# Minibinder design against an Actinomycetes DUF234 domain-containing protein

The target is a DUF234 domain-containing protein from Actinomycetes.

Target sequence: MTRGQRHEAELVAGRAERVWKANADTVASQIYGAHFEDLARQWCFEHASPDTLGGVASTVRPTELPCREHRRRHELDVVVTESVSFAADRIPAIGEAKGTEAPVDVAQLERLEHLRGLLPSGKVGALPKLLLFGRSGFSSALARLADRRPDVELVDLGRLYGGA

Starting binder sequence: MSRRARRAAVREALAAVYASQERLEELFGEIDELFRRGLDSEESDERVLRLLREFAEEMERNEALREEANRLLAQ

In silico complex, binder last:
Amino acid sequence: MTRGQRHEAELVAGRAERVWKANADTVASQIYGAHFEDLARQWCFEHASPDTLGGVASTVRPTELPCREHRRRHELDVVVTESVSFAADRIPAIGEAKGTEAPVDVAQLERLEHLRGLLPSGKVGALPKLLLFGRSGFSSALARLADRRPDVELVDLGRLYGGA
Amino acid sequence: MSRRARRAAVREALAAVYASQERLEELFGEIDELFRRGLDSEESDERVLRLLREFAEEMERNEALREEANRLLAQ
């Protein structure tokens, strides 16, 4: 590398350092967040019991749901679909995966309840289960609510690792 | 495709995602360490720029692998 190329590399590296330092936490969160979402979908497909899902996982995918109230589309991390004889699909469960350092709280349950209401009515037979996946666990408020709500399932890392 | 064959295909696709994820985490950590220590030589300047290119490439590859895995899960 010539002296001119070395000086140019030093300038580019300095600019890259500033961008990296300003964004590193966000980049890390995106990397870990996307991985956690994939893990949650895999768990639904491979490991979760029919009791947990309210049915059998024929497919598991993310989706976007249009929302007139908020005038935007909401991302939904987990949509479990059960196929019955190819005649009709239903959605026994939906979920959100939070791969952050913070515990999942009641606001995330309220958001997921809102998204449940946006599901196509023709695909909702029984009330879909609400699955909350928390890498860093759940607040005590949310845990207490879930204890009283048979339609709410809380999935922490231990359950992802060895539970159903 | 049978349920067993689908499970195997999903498992293989996710193994590729996990290997890519591990590489991303290693690259992220190495880049972050170099910036934390400070760039003090032509060698460290060149190394971090190479790692940043590798990181960007692996990010693109990781996204493609995740899309394929999710496509298989959605079939």

The structures described here, like every reported effect on binding, are computational estimates rather than measurements.

## The binder's second helix and connecting loop

Step 1 makes the mutation A74R near the binder's C-terminus, where the alanine rests against R61 in a target strand. The change is predicted to impair binding, and the variant has no reliable placement on the target. A long, positively charged side chain beside a target arginine probably brings both repulsion and crowding.

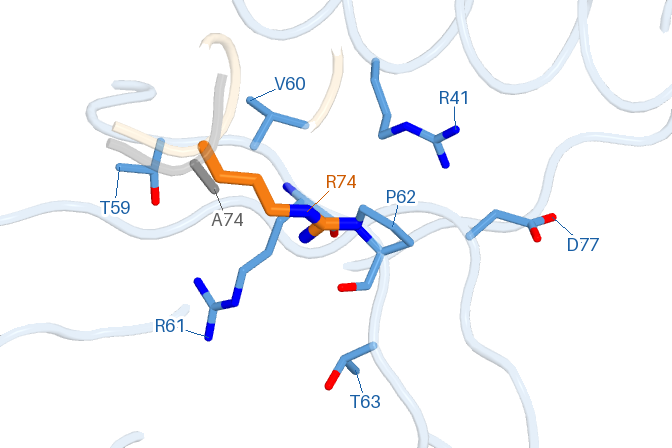
A74R, overlaid on the earlier design's pose, near target T59, V60 and R61, with the old side chain gray, the new one orange and target residues blue. Throughout, dashed lines are the polar contacts of just the one model drawn; only those that persist from model to model count as bonds in the text.

Step 2 tries L49V in binder helix 2, shortening a leucine that lies across target A9, V12 and A13. The modelled interaction gets weaker, and the binder's position becomes uncertain. These small target residues offer a shallow nonpolar surface that valine may be too short to reach.

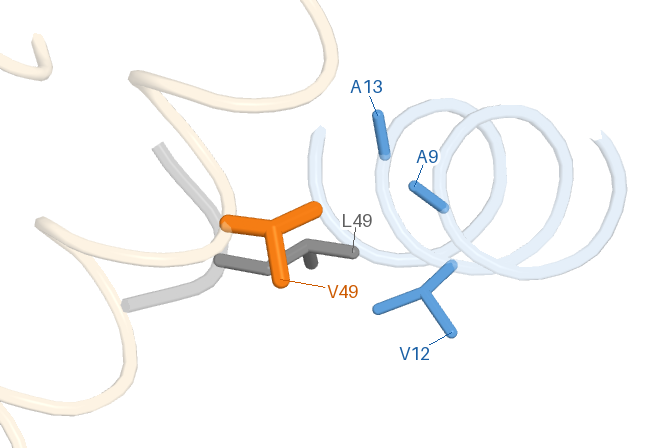
L49V beside target A9, V12 and A13.

Step 3 combines L39F, R66E, L73I and A74L. In the binder, loop residue L39 touches target A13, and A74 touches target R61. R66 forms a salt bridge with target D38 and both contacts and hydrogen-bonds to A34, while L73 sits on target F45 and shares a backbone hydrogen bond with V60. The set is predicted to be strongly deleterious, with no dependable bound arrangement. Turning the partner of D38 into another acid is a plausible cause, but no mutation is tested separately.

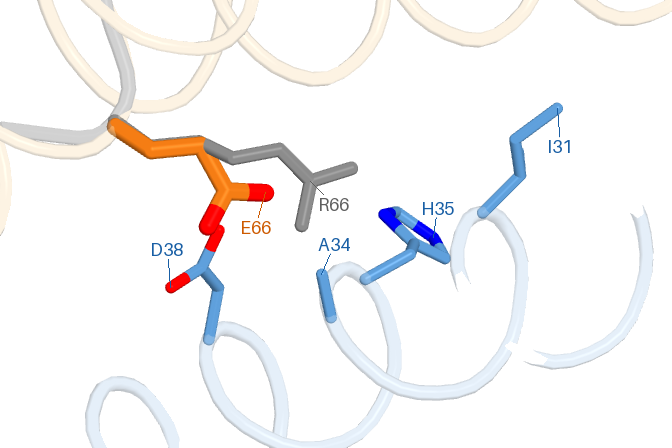
R66E, overlaid on the earlier design's pose, near target A34, H35 and D38.

## The surface from target A16 to Y32

In step 4, F28Y adds a hydroxyl to a ring in binder helix 1 that covers target W20, A24, V27 and A28. This is predicted to be deleterious, and no convincing complex emerges. The longer side chain may not fit so close to the target helix, or its hydroxyl may lack a partner there.

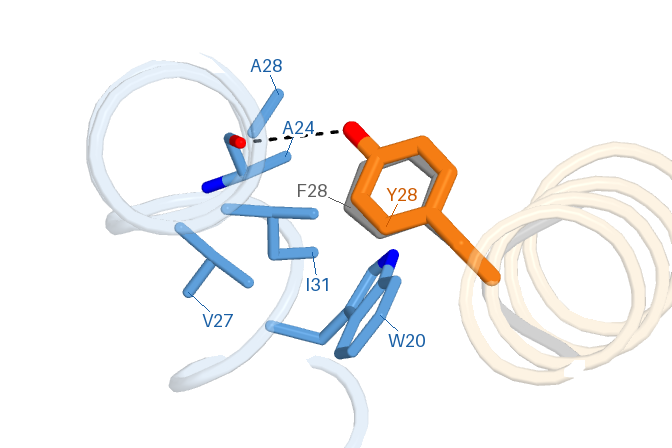
F28Y among target W20, A24, V27 and A28.

Step 5, F35R, replaces the binder ring that lies against target A16, E17 and W20. The modelled interaction gets much weaker, and the docking is no longer well defined. Although arginine could in principle pair with E17, the likely lesson is that nonpolar coverage of A16 and W20 is worth more than that charge.

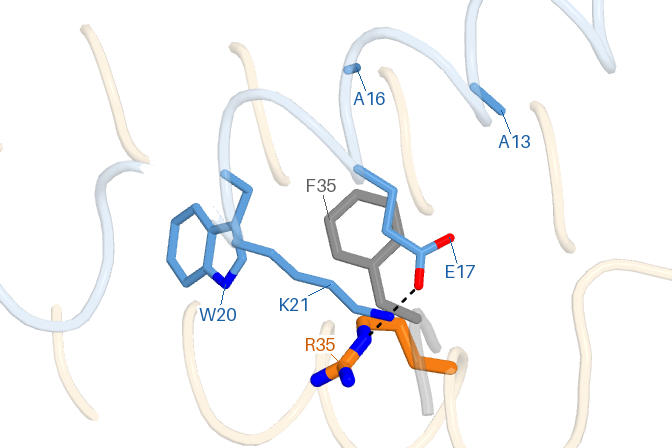
F35R near target A16, E17 and W20.

Step 6 introduces E25H, where the binder's glutamate leans on target Y32. The mutation is predicted to impair binding and leaves the placement unresolved. Histidine can stack with tyrosine, so the cause is not evident from the contacts; glutamate's flexibility or charge may matter.

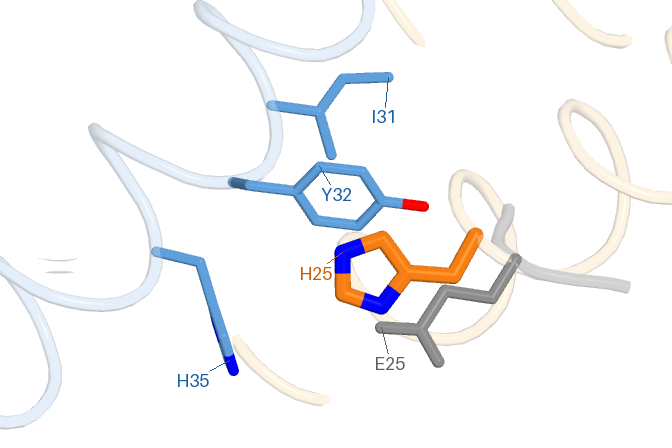
E25H near target I31, Y32 and H35.

Step 7 is F55Y, at a phenylalanine in binder helix 2 that nestles against target W20, V27 and I31. A large loss of binding is predicted, again without a trustworthy pose. These neighbors are hydrophobic, so the hydroxyl would probably give up water without gaining a good hydrogen bond. The starting sequence remains the best design so far.

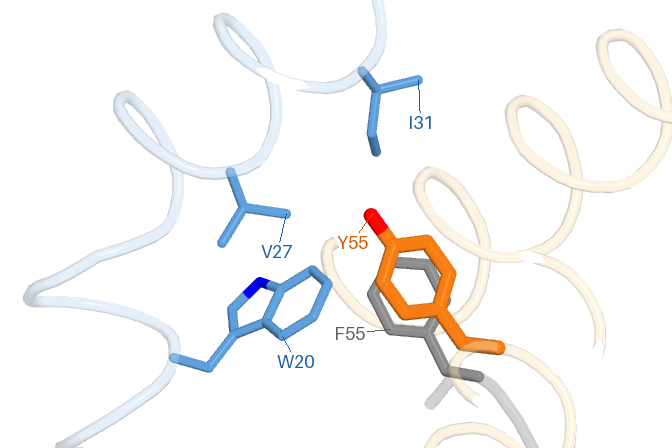
F55Y against target W20, V27 and I31.

## Target residues I31 to E46 and the patch around A13

Step 8 makes L14F in binder helix 1, where the leucine touches target Q42. The mutation is predicted to improve binding greatly and is carried forward. F14 keeps Q42 and also reaches target D38, suggesting that the broad ring fills space leucine leaves open. Even polar residues offer carbon atoms for such packing.

Elsewhere, binder R7 gains a hydrogen bond to the backbone of target E46. Binder R66 settles against D38 but approaches the like-charged target R41. The hydrogen bonds from binder Q21 and R66 to the backbones of target I31 and A34, respectively, disappear.

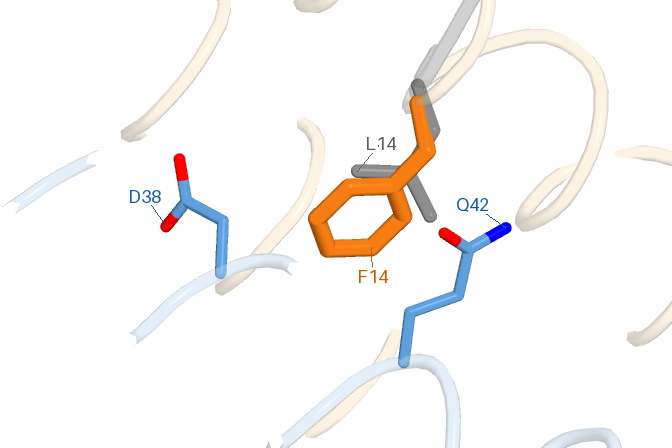
L14F beside target D38 and Q42.

Step 9 tests E25I on the new background, at the glutamate that touches target Y32. Relative to the best design so far, the modelled interaction gets weaker. I25 still touches Y32, binder V10 picks up target E46, and binder Q21 recovers its hydrogen bond to the target I31 backbone. These contacts do not explain the decline, though glutamate may support the binder's helix better than either isoleucine or histidine.

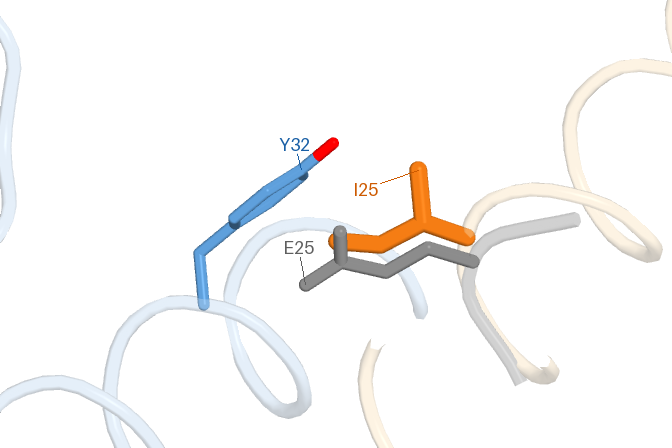
E25I next to target Y32.

Step 10 brings together V10R, L49Y, F55R and M59V. Beforehand, binder V10 contacts target F45, L49 contacts V12 and A13, F55 contacts W20, V27 and I31, and M59 contacts I31. The combination is predicted to impair binding severely, and no reliable complex is found. Charges arrive at hydrophobic sites while other side chains change size, so any of the mutations could contribute.

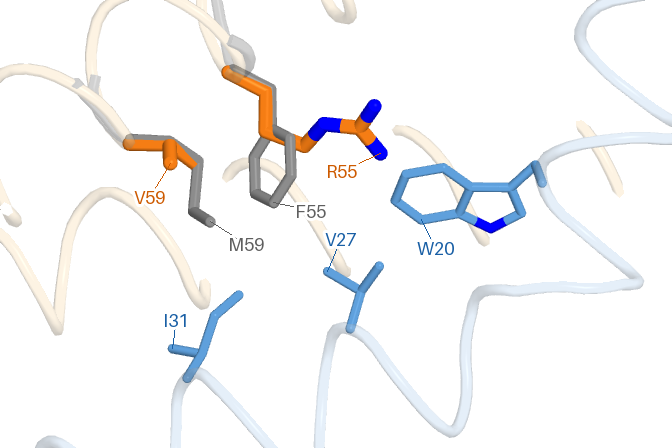
F55R and M59V, overlaid on the earlier design's pose, near target W20, V27 and I31.

In step 11, Q21F replaces a binder glutamine that now touches only target H35. This is predicted to be beneficial, and it joins F14 in the best design so far. F21 spreads over target I31, A34 and H35, while binder V10 gains contact with target E46. With the glutamine's hydrogen bond already absent, the ring probably adds nonpolar packing at little cost.

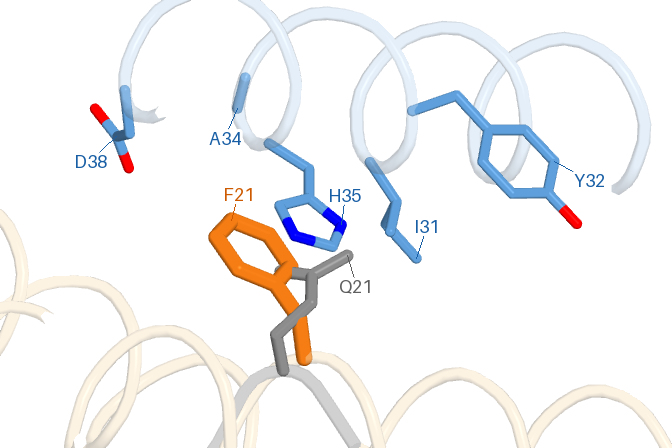
Q21F near target I31, Y32, A34 and H35.

Step 12, L49K, changes the binder leucine lying on target A9, V12 and A13. The modelled interaction gets weaker. K49 makes no lasting contact with the target, and the binder's V10, E42 and D45 lose their packing against the target's E46, R6 and A13, respectively. Lysine likely favors water over this uncharged patch, loosening its neighbors too.

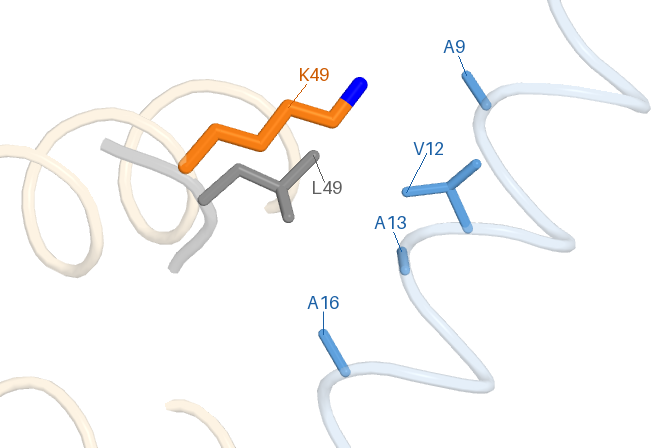
L49K near target A9, V12, A13 and A16.

Step 13 enlarges binder V10, which touches target F45 and E46, through V10L. The mutation is predicted to be highly deleterious. L10 retains F45 but not E46. That small difference hardly accounts for so large an effect; perhaps the space between the helices suits only a compact side chain.

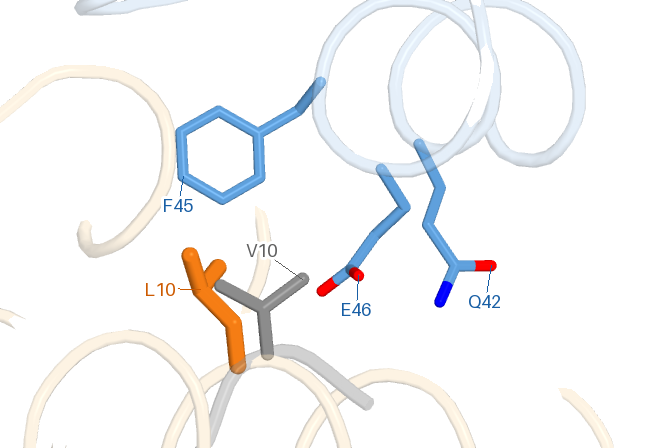
V10L near target Q42, F45 and E46.

Step 14 makes F21R, exchanging the binder ring that spans target I31, A34 and H35. It is predicted to impair binding. R21 touches only H35, as glutamine did. Both comparisons suggest that the value of phenylalanine lies in covering the nonpolar surface around I31.

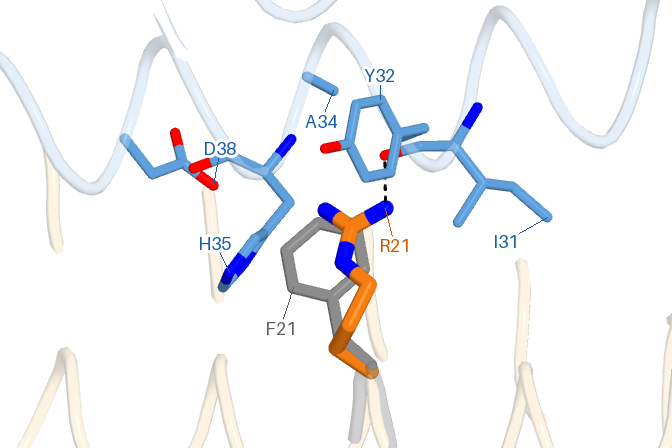
F21R near target I31, A34 and H35.

## The W20 and D38 regions of the target

Step 15 combines F28H, D32T, S44D and N62Y. Binder F28 covers target W20, A24, V27 and A28, and binder D32 hydrogen-bonds to W20, while S44 and N62 have no persistent target contacts. Together the mutations are predicted to improve binding, and all are carried forward.

H28 gives up V27 but keeps the other contacts and hydrogen-bonds to the backbone of A24. T32 preserves the bond to W20, D44 stays clear of the target, and Y62 only brushes target I31, A34, H35 and D38. Binder F21 trades target A34 for Y32, and binder L24 reaches target I31. Binder V10 and L39 lose target E46 and A13, respectively. Compact histidine may place a polar group where the longer tyrosine cannot, but no single mutation can be credited.

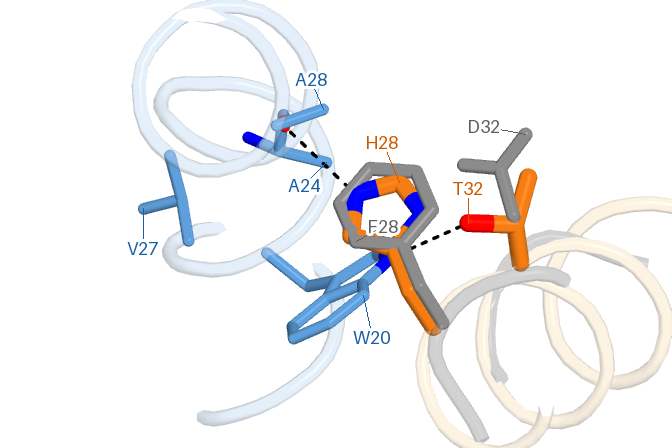
F28H and D32T beside target W20, A24, V27 and A28.

Step 16 tries E42A, L49M, L52I and R66L. Binder E42 touches target M1 and forms a salt bridge with target R6. Binder L49 lies on target V12 and A13, and L52 on W20, while R66 contacts A34 and pairs with D38, close to R41. The modelled interaction gets far weaker, and the binder has no well-defined position. Removing both salt bridges may be responsible, though the reshaped hydrophobic contacts could matter as much.

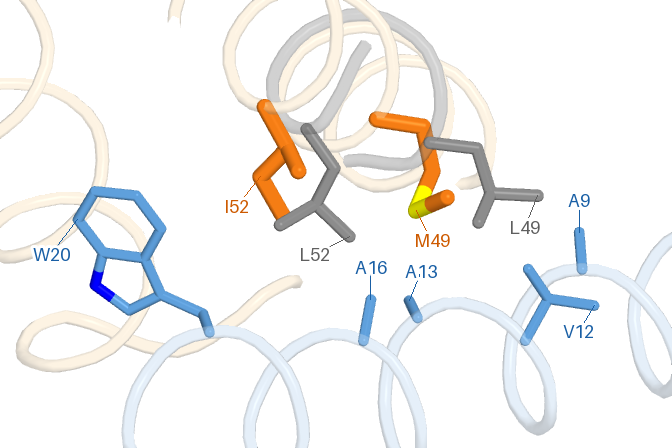
L49M and L52I near target V12, A13, A16 and W20.

Step 17 is F14H, at the binder ring resting on target D38 and Q42. Binding is predicted to suffer greatly. H14 keeps only Q42, binder F55 loses target I31, and binder N70 loses a hydrogen bond to D38. Like leucine, histidine misses D38, which suggests that the site needs the size and nonpolar face of phenylalanine, not simply a ring.

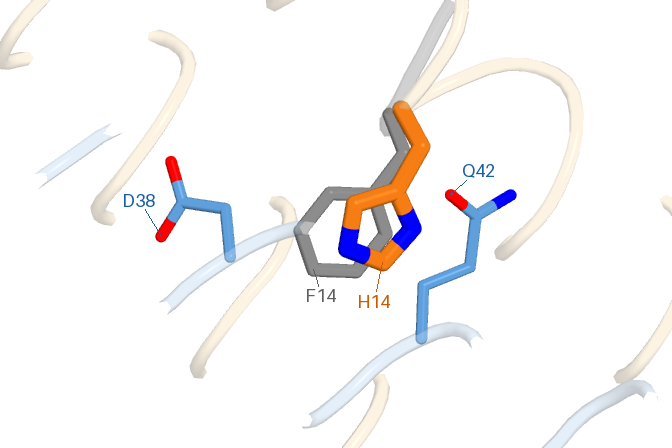
F14H beside target D38 and Q42.

## The complete interface

The best design overall comes from step 15 and carries L14F, Q21F, F28H, D32T, S44D and N62Y. It is predicted to bind much more strongly than the starting design, with a confidently modelled interface.

Final binder sequence: MSRRARRAAVREAFAAVYASFERLEELHGEITELFRRGLDSEEDDERVLRLLREFAEEMERYEALREEANRLLAQ

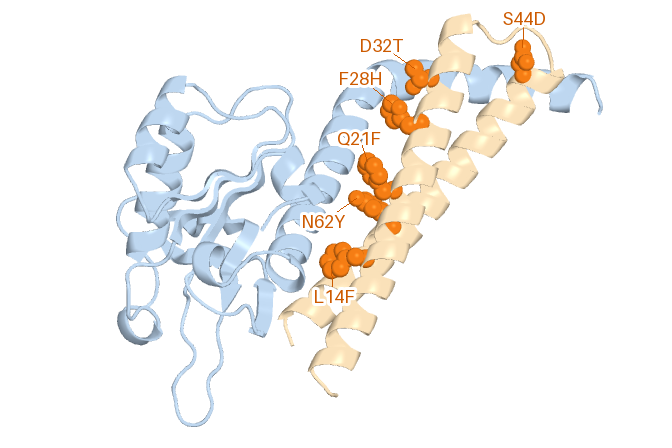
The whole final complex, with the target pale blue, the binder pale orange and side chains that differ from the start shown as orange spheres.

The predictions favor a binder that covers target W20, V27 and I31 with nonpolar side chains. Binder F35 and F55 appear central, supported by I31, L52 and M59. Further along, they favor phenylalanine at binder position 14, against target D38 and Q42, and at 21, against target I31, Y32 and H35. Fit matters more than bulk alone: valine is preferred at binder position 10 against target F45, leucine at 49 against target V12 and A13, and alanine at 74 beside target R61.

Polar groups are favored where they have partners. Binder H28 and T32 hydrogen-bond to target A24 and W20, although their support comes only from a combined step. Binder R11, E42 and R66 pair with target E46, R6 and D38, and binder Y18 and N70 hydrogen-bond to target Q42 and to D38 and R41, respectively. These are sensible to retain, though none is tested alone.

The predictions argue against tyrosine at binder positions 28 and 55, positive charge at 21, 35, 49 and 74, histidine at 14, leucine at 10 and valine at 49. They also prefer glutamate at binder position 25 to histidine or isoleucine, for reasons the contacts leave unclear.